Substitutions in an antibody Fv designed against a DUF1617 family protein

An asparagine on a target helix, able to both donate and accept hydrogen bonds, lay between two heavy-chain loops of the starting antibody Fv. The target was a DUF1617 family protein, possibly a single domain of it.

Target sequence: MTKTIELQNADLVPTGNFLAGLKLKGKASRGRTKLIKLLEAKNKEYNEDREEIRDPYFLHDDKGNRVTKDNNYVLKDETKGSDLNKELADLAKEKAVIEFTEYSEKLQALYEALANYDYELSNTDALVYDLLMDELENDFEKEGK

Starting Fv: VH: DVQLQESGPSLVKPSQTLSLTCSVTGDSGNSWYNSWIRKFPGNRLEYMGYVLLSGSTYYNPSLKSRISITRDTSKNQYYLDLNSVTTEDTATYYCANLYYGYWGQGTLVTVSA VL: DIVLTQSPATLSVTPGNSVSLSCRASQSVVVSLHWYQQKSHESPRLLIKYASLRMSGIPSRFSGSGSGTDFTLSINSVETEDFGMYFCQQDFSEPPTFGGGTKLEIK

Folding the sequences together gives this model.
């Protein structure tokens, strides 16, 4: 019923760049474009969530602006730096859920084009390819069985 | 192969707007994550921001509202505008795609009265 | 922002010898740490992606290792063409950030 791709937040940008570089046509290309749009929305959410986590840790001036020193924000309490780092790392590992049910036919075309992709992938692109294909296989191979 | 090329003025007066163009050519001429980066005298690199295929942007907070990054997908170009420059903005400016490690040749912009 | 601290700032080496360059991150970047070479008047050249993945066309004398916060770029049997600046870069967390660089120069 609901069709989703689950990616760690840290994988949103790599996946978008991978998709943008694909040589596709027809419905598969339209599917790639729709998926990129969905990834952009999730990346915006991720950036907003990062700022919500970071802001309470930083020192602010009388106008509510973050204080900077040497191009870095200043922590209110320097002993809390490791806590902030852990929260950001945890957020980066959280799954973004990309729902694509209304684009299912286009993403199926994208999946089939990726499964038969004739062009050599760089090592970097190959890592992202495997990640994305695992998610698409869950939606299209599992459901069709 | 993808190539990136910066263009624009090499000299800008204080308080003016610095405007640069990145032209992208090659097999994957449109990258999703189009960035501007600058290198100050003394070799410090600063990430300035990016623009996505949709036109959505991210800007380094250190540049606040002074920065604007835009794109024209029909020309495979994207642009940097940096407002109200000072001598501290003197740097070599690069356009780049950090996912692939593609950088332009860089263009030195001097801010001087 | 994630601060990347490179050491040493300058490394003098006789060609044929091996060197190691250090990059330390202020927080874990897992393996999202990449290495660049930049020679005078050239753009940066990506050598190593994801801590240890050597890019196509990069000589095997270059290798990378590490994860989390401590990373190393190794150059076995340095050649005269290897002299220049070396930067680490992270993109685990936005904004991407760069180390201050290590200058590799002839002894």

That asparagine was Asn17, in a largely helical site that also included Glu40, Arg50 and Asp125. All structures and binding outcomes were computed, not measured. Numbering is sequential along each chain; binder residues are labelled heavy or light, and the rest belong to the target. Each variant was compared with the parent sequence, the best design up to that point.

1. The verdict on heavy D27T/N30D/Y100F was reduced predicted binding. Heavy Tyr100, in CDR-H3, had packed against and hydrogen-bonded to Asp125, and phenylalanine lacks the hydroxyl for such a bond. The two CDR-H1 positions had only grazed Lys23 and Ala20. No reliable pose emerged to test this explanation.

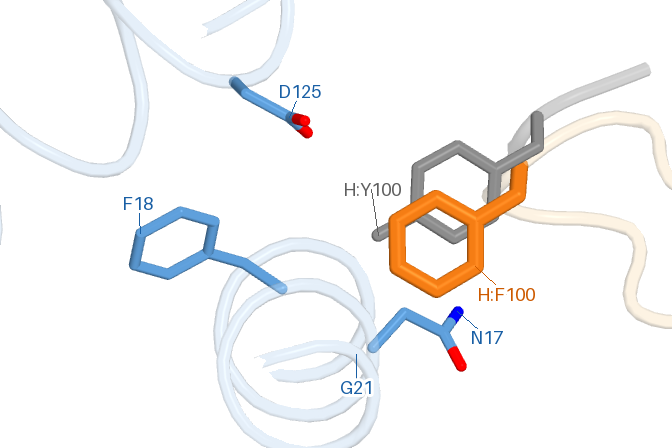
Heavy Y100F near Asn17 and Asp125, with the old side chain gray, the new one orange and target residues blue. Only one of the repeated predictions is pictured each time, with dashes for its possible hydrogen bonds; the discussion ignores those that don't recur across predictions.

2. Heavy N30D/Y50Q/Y99E was predicted to be, in short, much worse. Heavy Tyr50 (CDR-H2) had hydrogen-bonded to Asn43 and Asn47, while heavy Tyr99 (CDR-H3) had packed against Pro14, Asn17, Thr124 and Val128 and bonded to Asp125. The pose was uncertain, but losing both rings and placing glutamate near an aspartate were plausible costs.

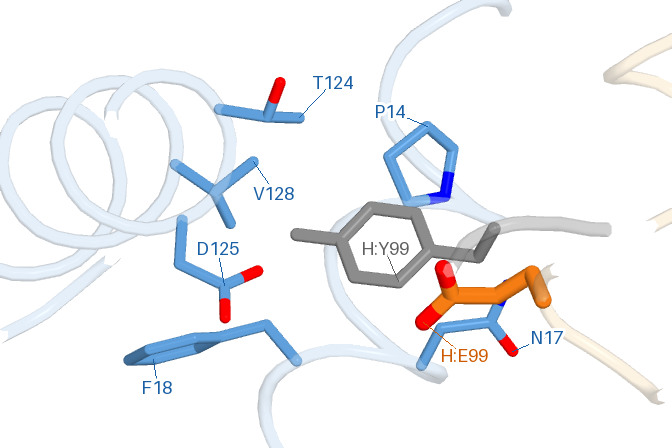
Heavy Y99E with Pro14, Asp125 and Val128.

3. In the heavy W32Q/Y99Q variant, the modelled hold on the target was weaker. Heavy Trp32 (CDR-H1) had covered Val13, Gly16, Asn17 and Ile36 and hydrogen-bonded to Glu40. Flexible glutamines probably could not replace two broad aromatic surfaces, though the variant could not be placed confidently.

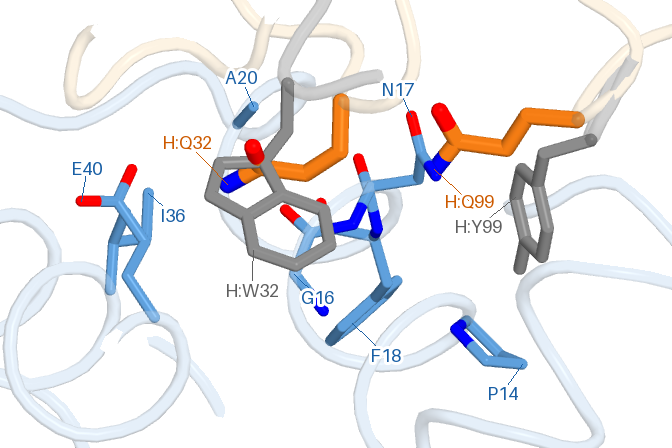
Heavy Y99Q/W32Q laid onto the parent's pose, with Pro14, Asn17, Ile36 and Glu40.

4. Heavy N30R/Y100R with light P95L likely made a looser binder. Heavy Tyr100 had bonded to Asp125, whereas heavy Asn30 and light Pro95 (CDR-L3) had been marginal. Arginine can pair with aspartate, but without a dependable pose the loss went unexplained.

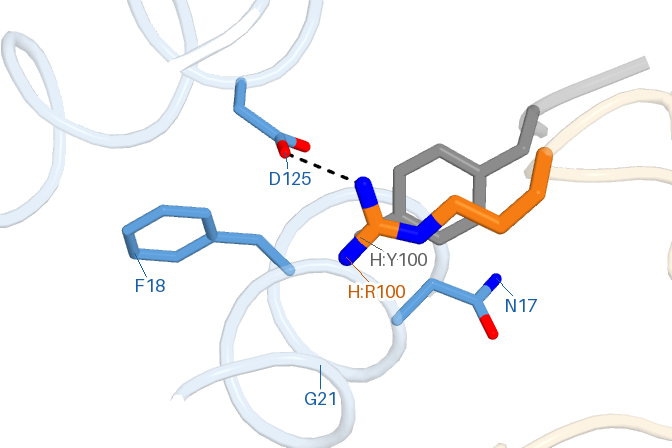
Heavy Y100R with Asn17, Phe18 and Asp125.

5. The computed binding change for heavy G29S/Y100R with light L53F was a decrease. Heavy Gly29 had made no steady contact, and light Leu53 (CDR-L2) had rested on Asn123. Losing glycine may have restricted CDR-H1, but the pose was again unresolved. The starting design remained the parent.

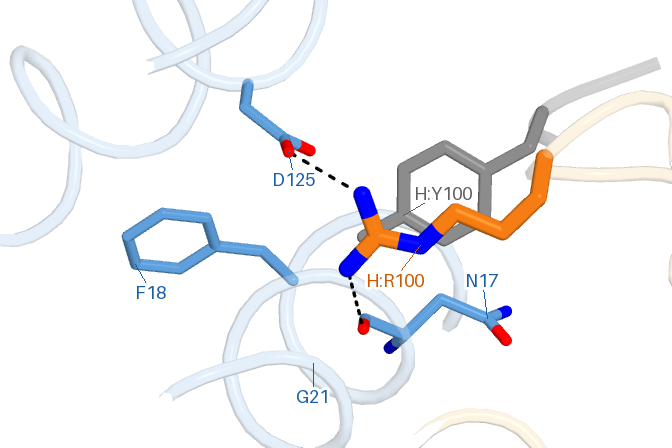
Heavy Y100R beside Asn17, Gly21 and Asp125.

6. The predicted outcome for light Y50F/L53F/E94N was a gain. In CDR-L2, light Phe50 added Thr124 to the existing Leu127 contact, and light Phe53 reached Leu127 as well as Asn123. In CDR-L3, light Asn94 kept the backbone bond to Arg50, packed against it and added a hydrogen bond to Asn47. Wider nonpolar coverage and the new bond may both have helped. This variant became the parent.

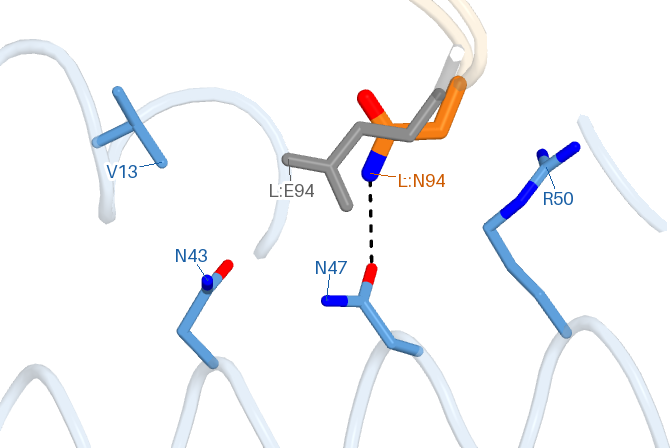
Light E94N with Asn47 and Arg50.

7. The verdict on heavy S54K/Y99W was sharply reduced predicted binding. Heavy Ser54 (CDR-H2) had hydrogen-bonded to Glu40, and heavy Tyr99 to Asp125. No trustworthy pose was obtained, but both replacements were larger and removed a hydroxyl that had probably suited its carboxylate partner.

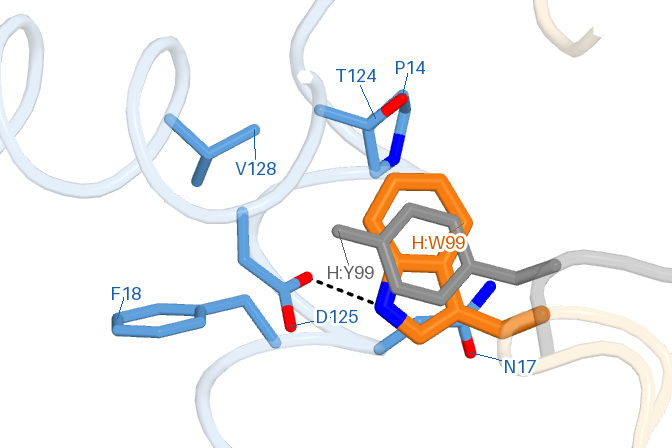
Heavy Y99W with Pro14, Asn17 and Asp125.

8. Heavy W32Y/Y33D with light F50Y was predicted to be, in a word, better. Heavy Tyr32 kept the tryptophan's packing, though not its bond to Glu40. Heavy Asp33 only brushed Asn17, where tyrosine had packed on it and Val13, and light Tyr50 preserved the phenylalanine's contacts. Heavy Tyr50 now reached Val13, heavy Tyr99 reached Phe18, and the heavy Ser54 backbone bonded to Glu40. Although some contacts were lost elsewhere, smaller CDR-H1 residues may have let their neighbours settle closer. All three substitutions were carried forward.

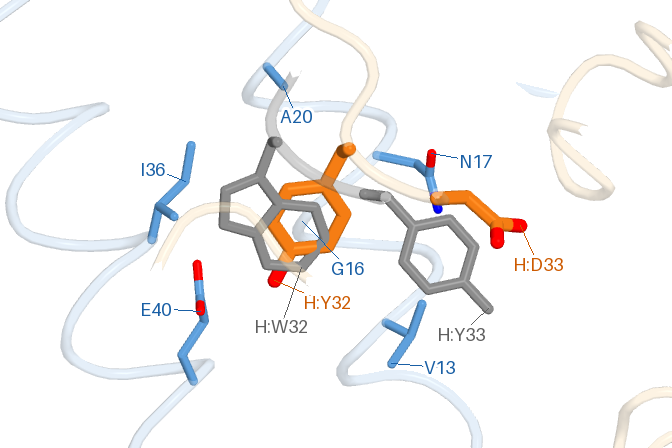
Heavy W32Y/Y33D with Val13, Asn17, Ile36 and Glu40.

9. With heavy Y32W and light P95I, the modelled hold was far weaker. The tryptophan lost Ala20, the pose shifted, and the new CDR-H2 contacts with Val13 and Glu40 disappeared. Light Ile95, like the proline, hardly reached Arg50. Either the larger ring or a loosened CDR-L3 could have been responsible.

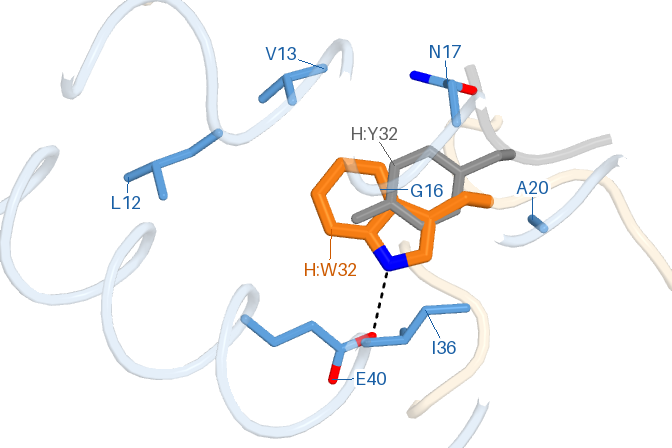
Heavy Y32W with Val13, Ala20, Ile36 and Glu40.

10. Heavy D33S/Y100R likely made a tighter binder. Heavy Ser33 hydrogen-bonded to Asn17, which the aspartate had only skimmed. Heavy Arg100 replaced the tyrosine's hydrogen bond to Asp125 with a salt bridge and also bonded to the Asn17 backbone. Because Y100R had appeared in weaker variants 4 and 5, any benefit from it probably depended on the accompanying residues. This variant became the parent.

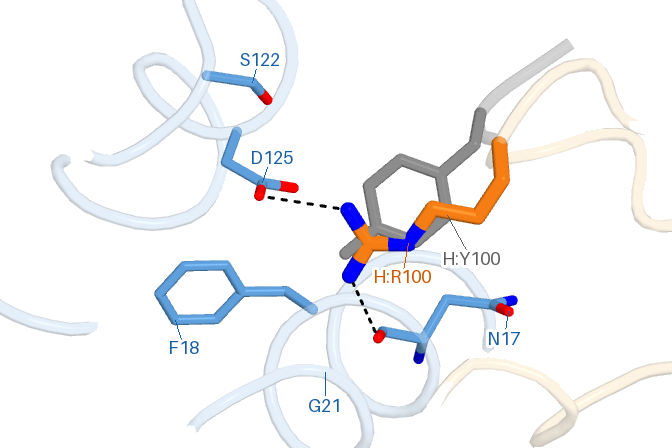
Heavy Y100R with Asn17, Ser122 and Asp125.

11. The computed binding change for heavy L52F with light N94E was a large decrease. Heavy Phe52 (CDR-H2) added Asn43 to the leucine's contacts with Val13 and Glu40, and light Glu94 kept the Arg50 contacts. However, heavy Ser33 lost its bond to Asn17 and heavy Tyr50 its bond to Asn47, suggesting that the ring crowded its neighbours.

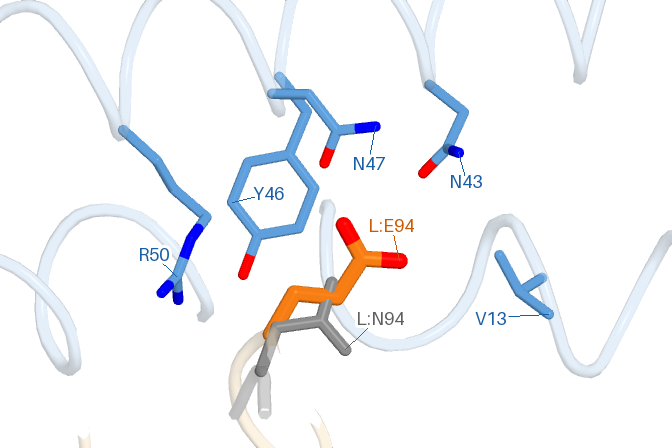
Light N94E with Asn43, Asn47 and Arg50.

12. The predicted outcome for light V30L/N94E was a wash. Light Leu30 (CDR-L1) grazed Gln8, where valine had made no steady contact. Light Glu94 still packed on Arg50 without the backbone bond, and heavy Tyr50 lost its bond to Asn47. These losses appeared tolerable, and the parent was retained.

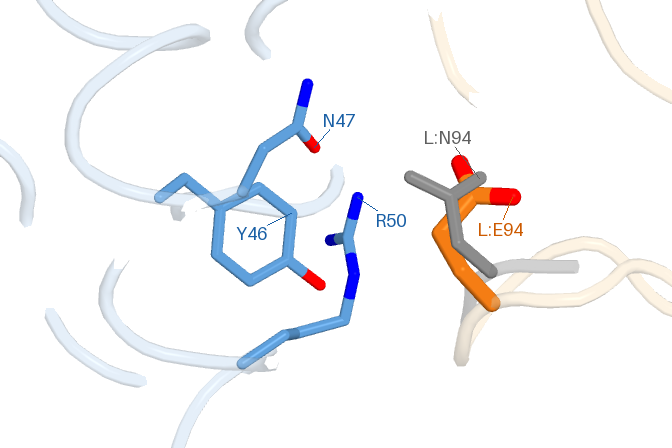
Light N94E with Tyr46, Asn47 and Arg50.

13. The verdict on heavy S54N with light Y50W/F92I was reduced predicted binding. The Fv adopted a different pose, with heavy Asn54 near Ala115, Tyr117 and Tyr129 instead of Glu40. Light position 50 left Leu127, and light position 92 (CDR-L3) left Ala10, Ala92 and Lys93. The new contacts apparently did not compensate.

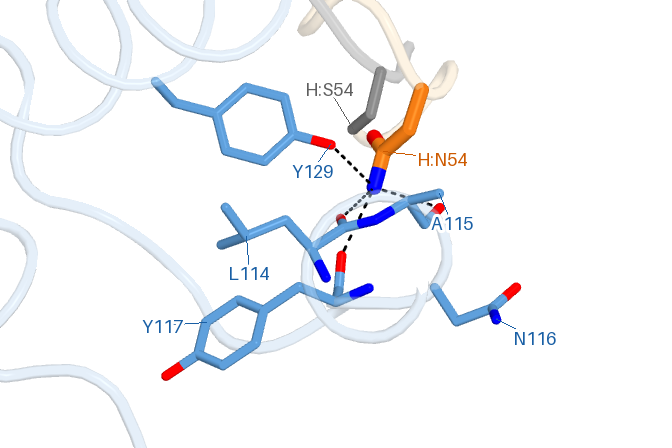
Heavy S54N with Ala115, Tyr117 and Tyr129, the old binder laid onto the new pose.

14. Light V30L/S32A/N94E was predicted to be, in a word, neutral. Light position 32 made no steady contact as serine or alanine, and light Leu30 again grazed Gln8. Light Glu94 formed a salt bridge with Arg50, perhaps offset by loss of the bond between heavy Tyr50 and Asn47.

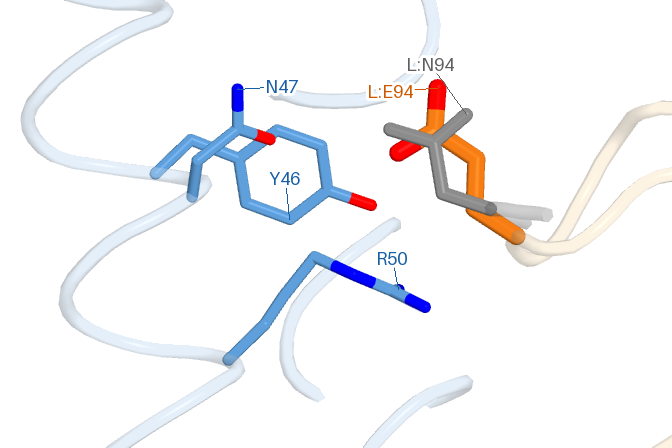
Light N94E beside Asn47 and Arg50.

15. With heavy S33D and light V30L/N94E, the modelled hold was much weaker. Heavy Asp33 lost the serine's hydrogen bond to Asn17, while light Glu94 formed a salt bridge with Arg50. Only S33D separated this sequence from neutral variant 12, which implicated it and suggested that a small hydroxyl suited Asn17 better than a carboxylate.

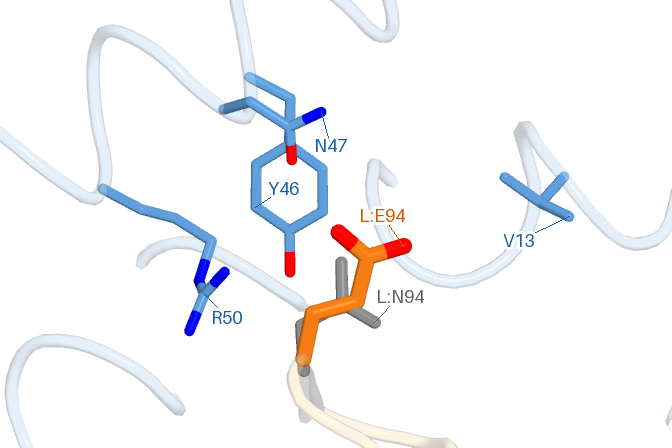
Light N94E with Val13, Asn47 and Arg50.

16. Heavy N30R with light N94E likely made a far looser binder. Heavy Arg30 skimmed Ala20 through Lys23, where asparagine had just reached Gly21. Light Glu94 lost the backbone bond to Arg50, and heavy Leu52 left Val13. Since N94E had been tolerated in variants 12 and 14, the arginine was the likelier cause, possibly through repulsion by Lys23.

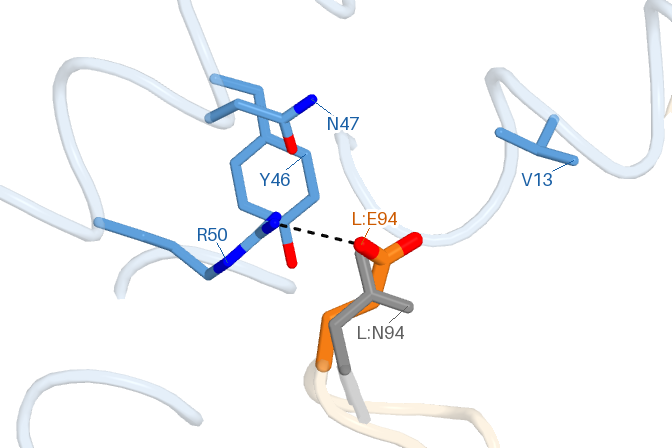
Light N94E with Val13, Tyr46 and Arg50.

Variant 10 was the best overall, carrying heavy W32Y/Y33S/Y100R and light L53F/E94N. Its predicted binding was far better than that of the starting design, and its interface was modelled with moderate confidence.

Final Fv: VH: DVQLQESGPSLVKPSQTLSLTCSVTGDSGNSYSNSWIRKFPGNRLEYMGYVLLSGSTYYNPSLKSRISITRDTSKNQYYLDLNSVTTEDTATYYCANLYRGYWGQGTLVTVSA VL: DIVLTQSPATLSVTPGNSVSLSCRASQSVVVSLHWYQQKSHESPRLLIKYASFRMSGIPSRFSGSGSGTDFTLSINSVETEDFGMYFCQQDFSNPPTFGGGTKLEIK

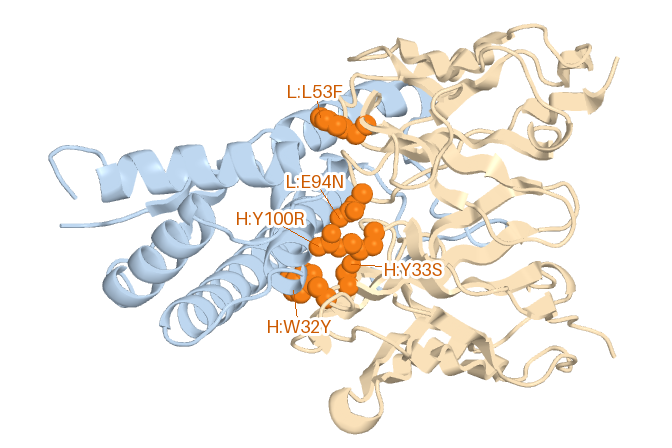
The final complex, with the target pale blue, the binder pale orange and side chains that differ from the start as orange spheres.

The predictions favored a hydrogen-bond network around Asn17, supplied by heavy Ser33, Asn97 and Arg100, with the arginine and heavy Tyr99 also engaging Asp125. Most of the evidence came from combined substitutions. The best design placed tyrosine at heavy 32 over Gly16, Ala20 and Ile36, leucine at heavy 52 against Val13, serine at heavy 54 beside Glu40, and tyrosine at heavy 50 against Asn43 and Asn47. Aromatic residues at light 50, 53 and 92 covered Leu127, Asn123 and Ala92, respectively, while light 94 could accept asparagine or glutamate beside Arg50. The predictions argued against replacing heavy Tyr99, enlarging heavy 52 or 54, exchanging heavy Ser33 for aspartate, or putting a charge at heavy 30.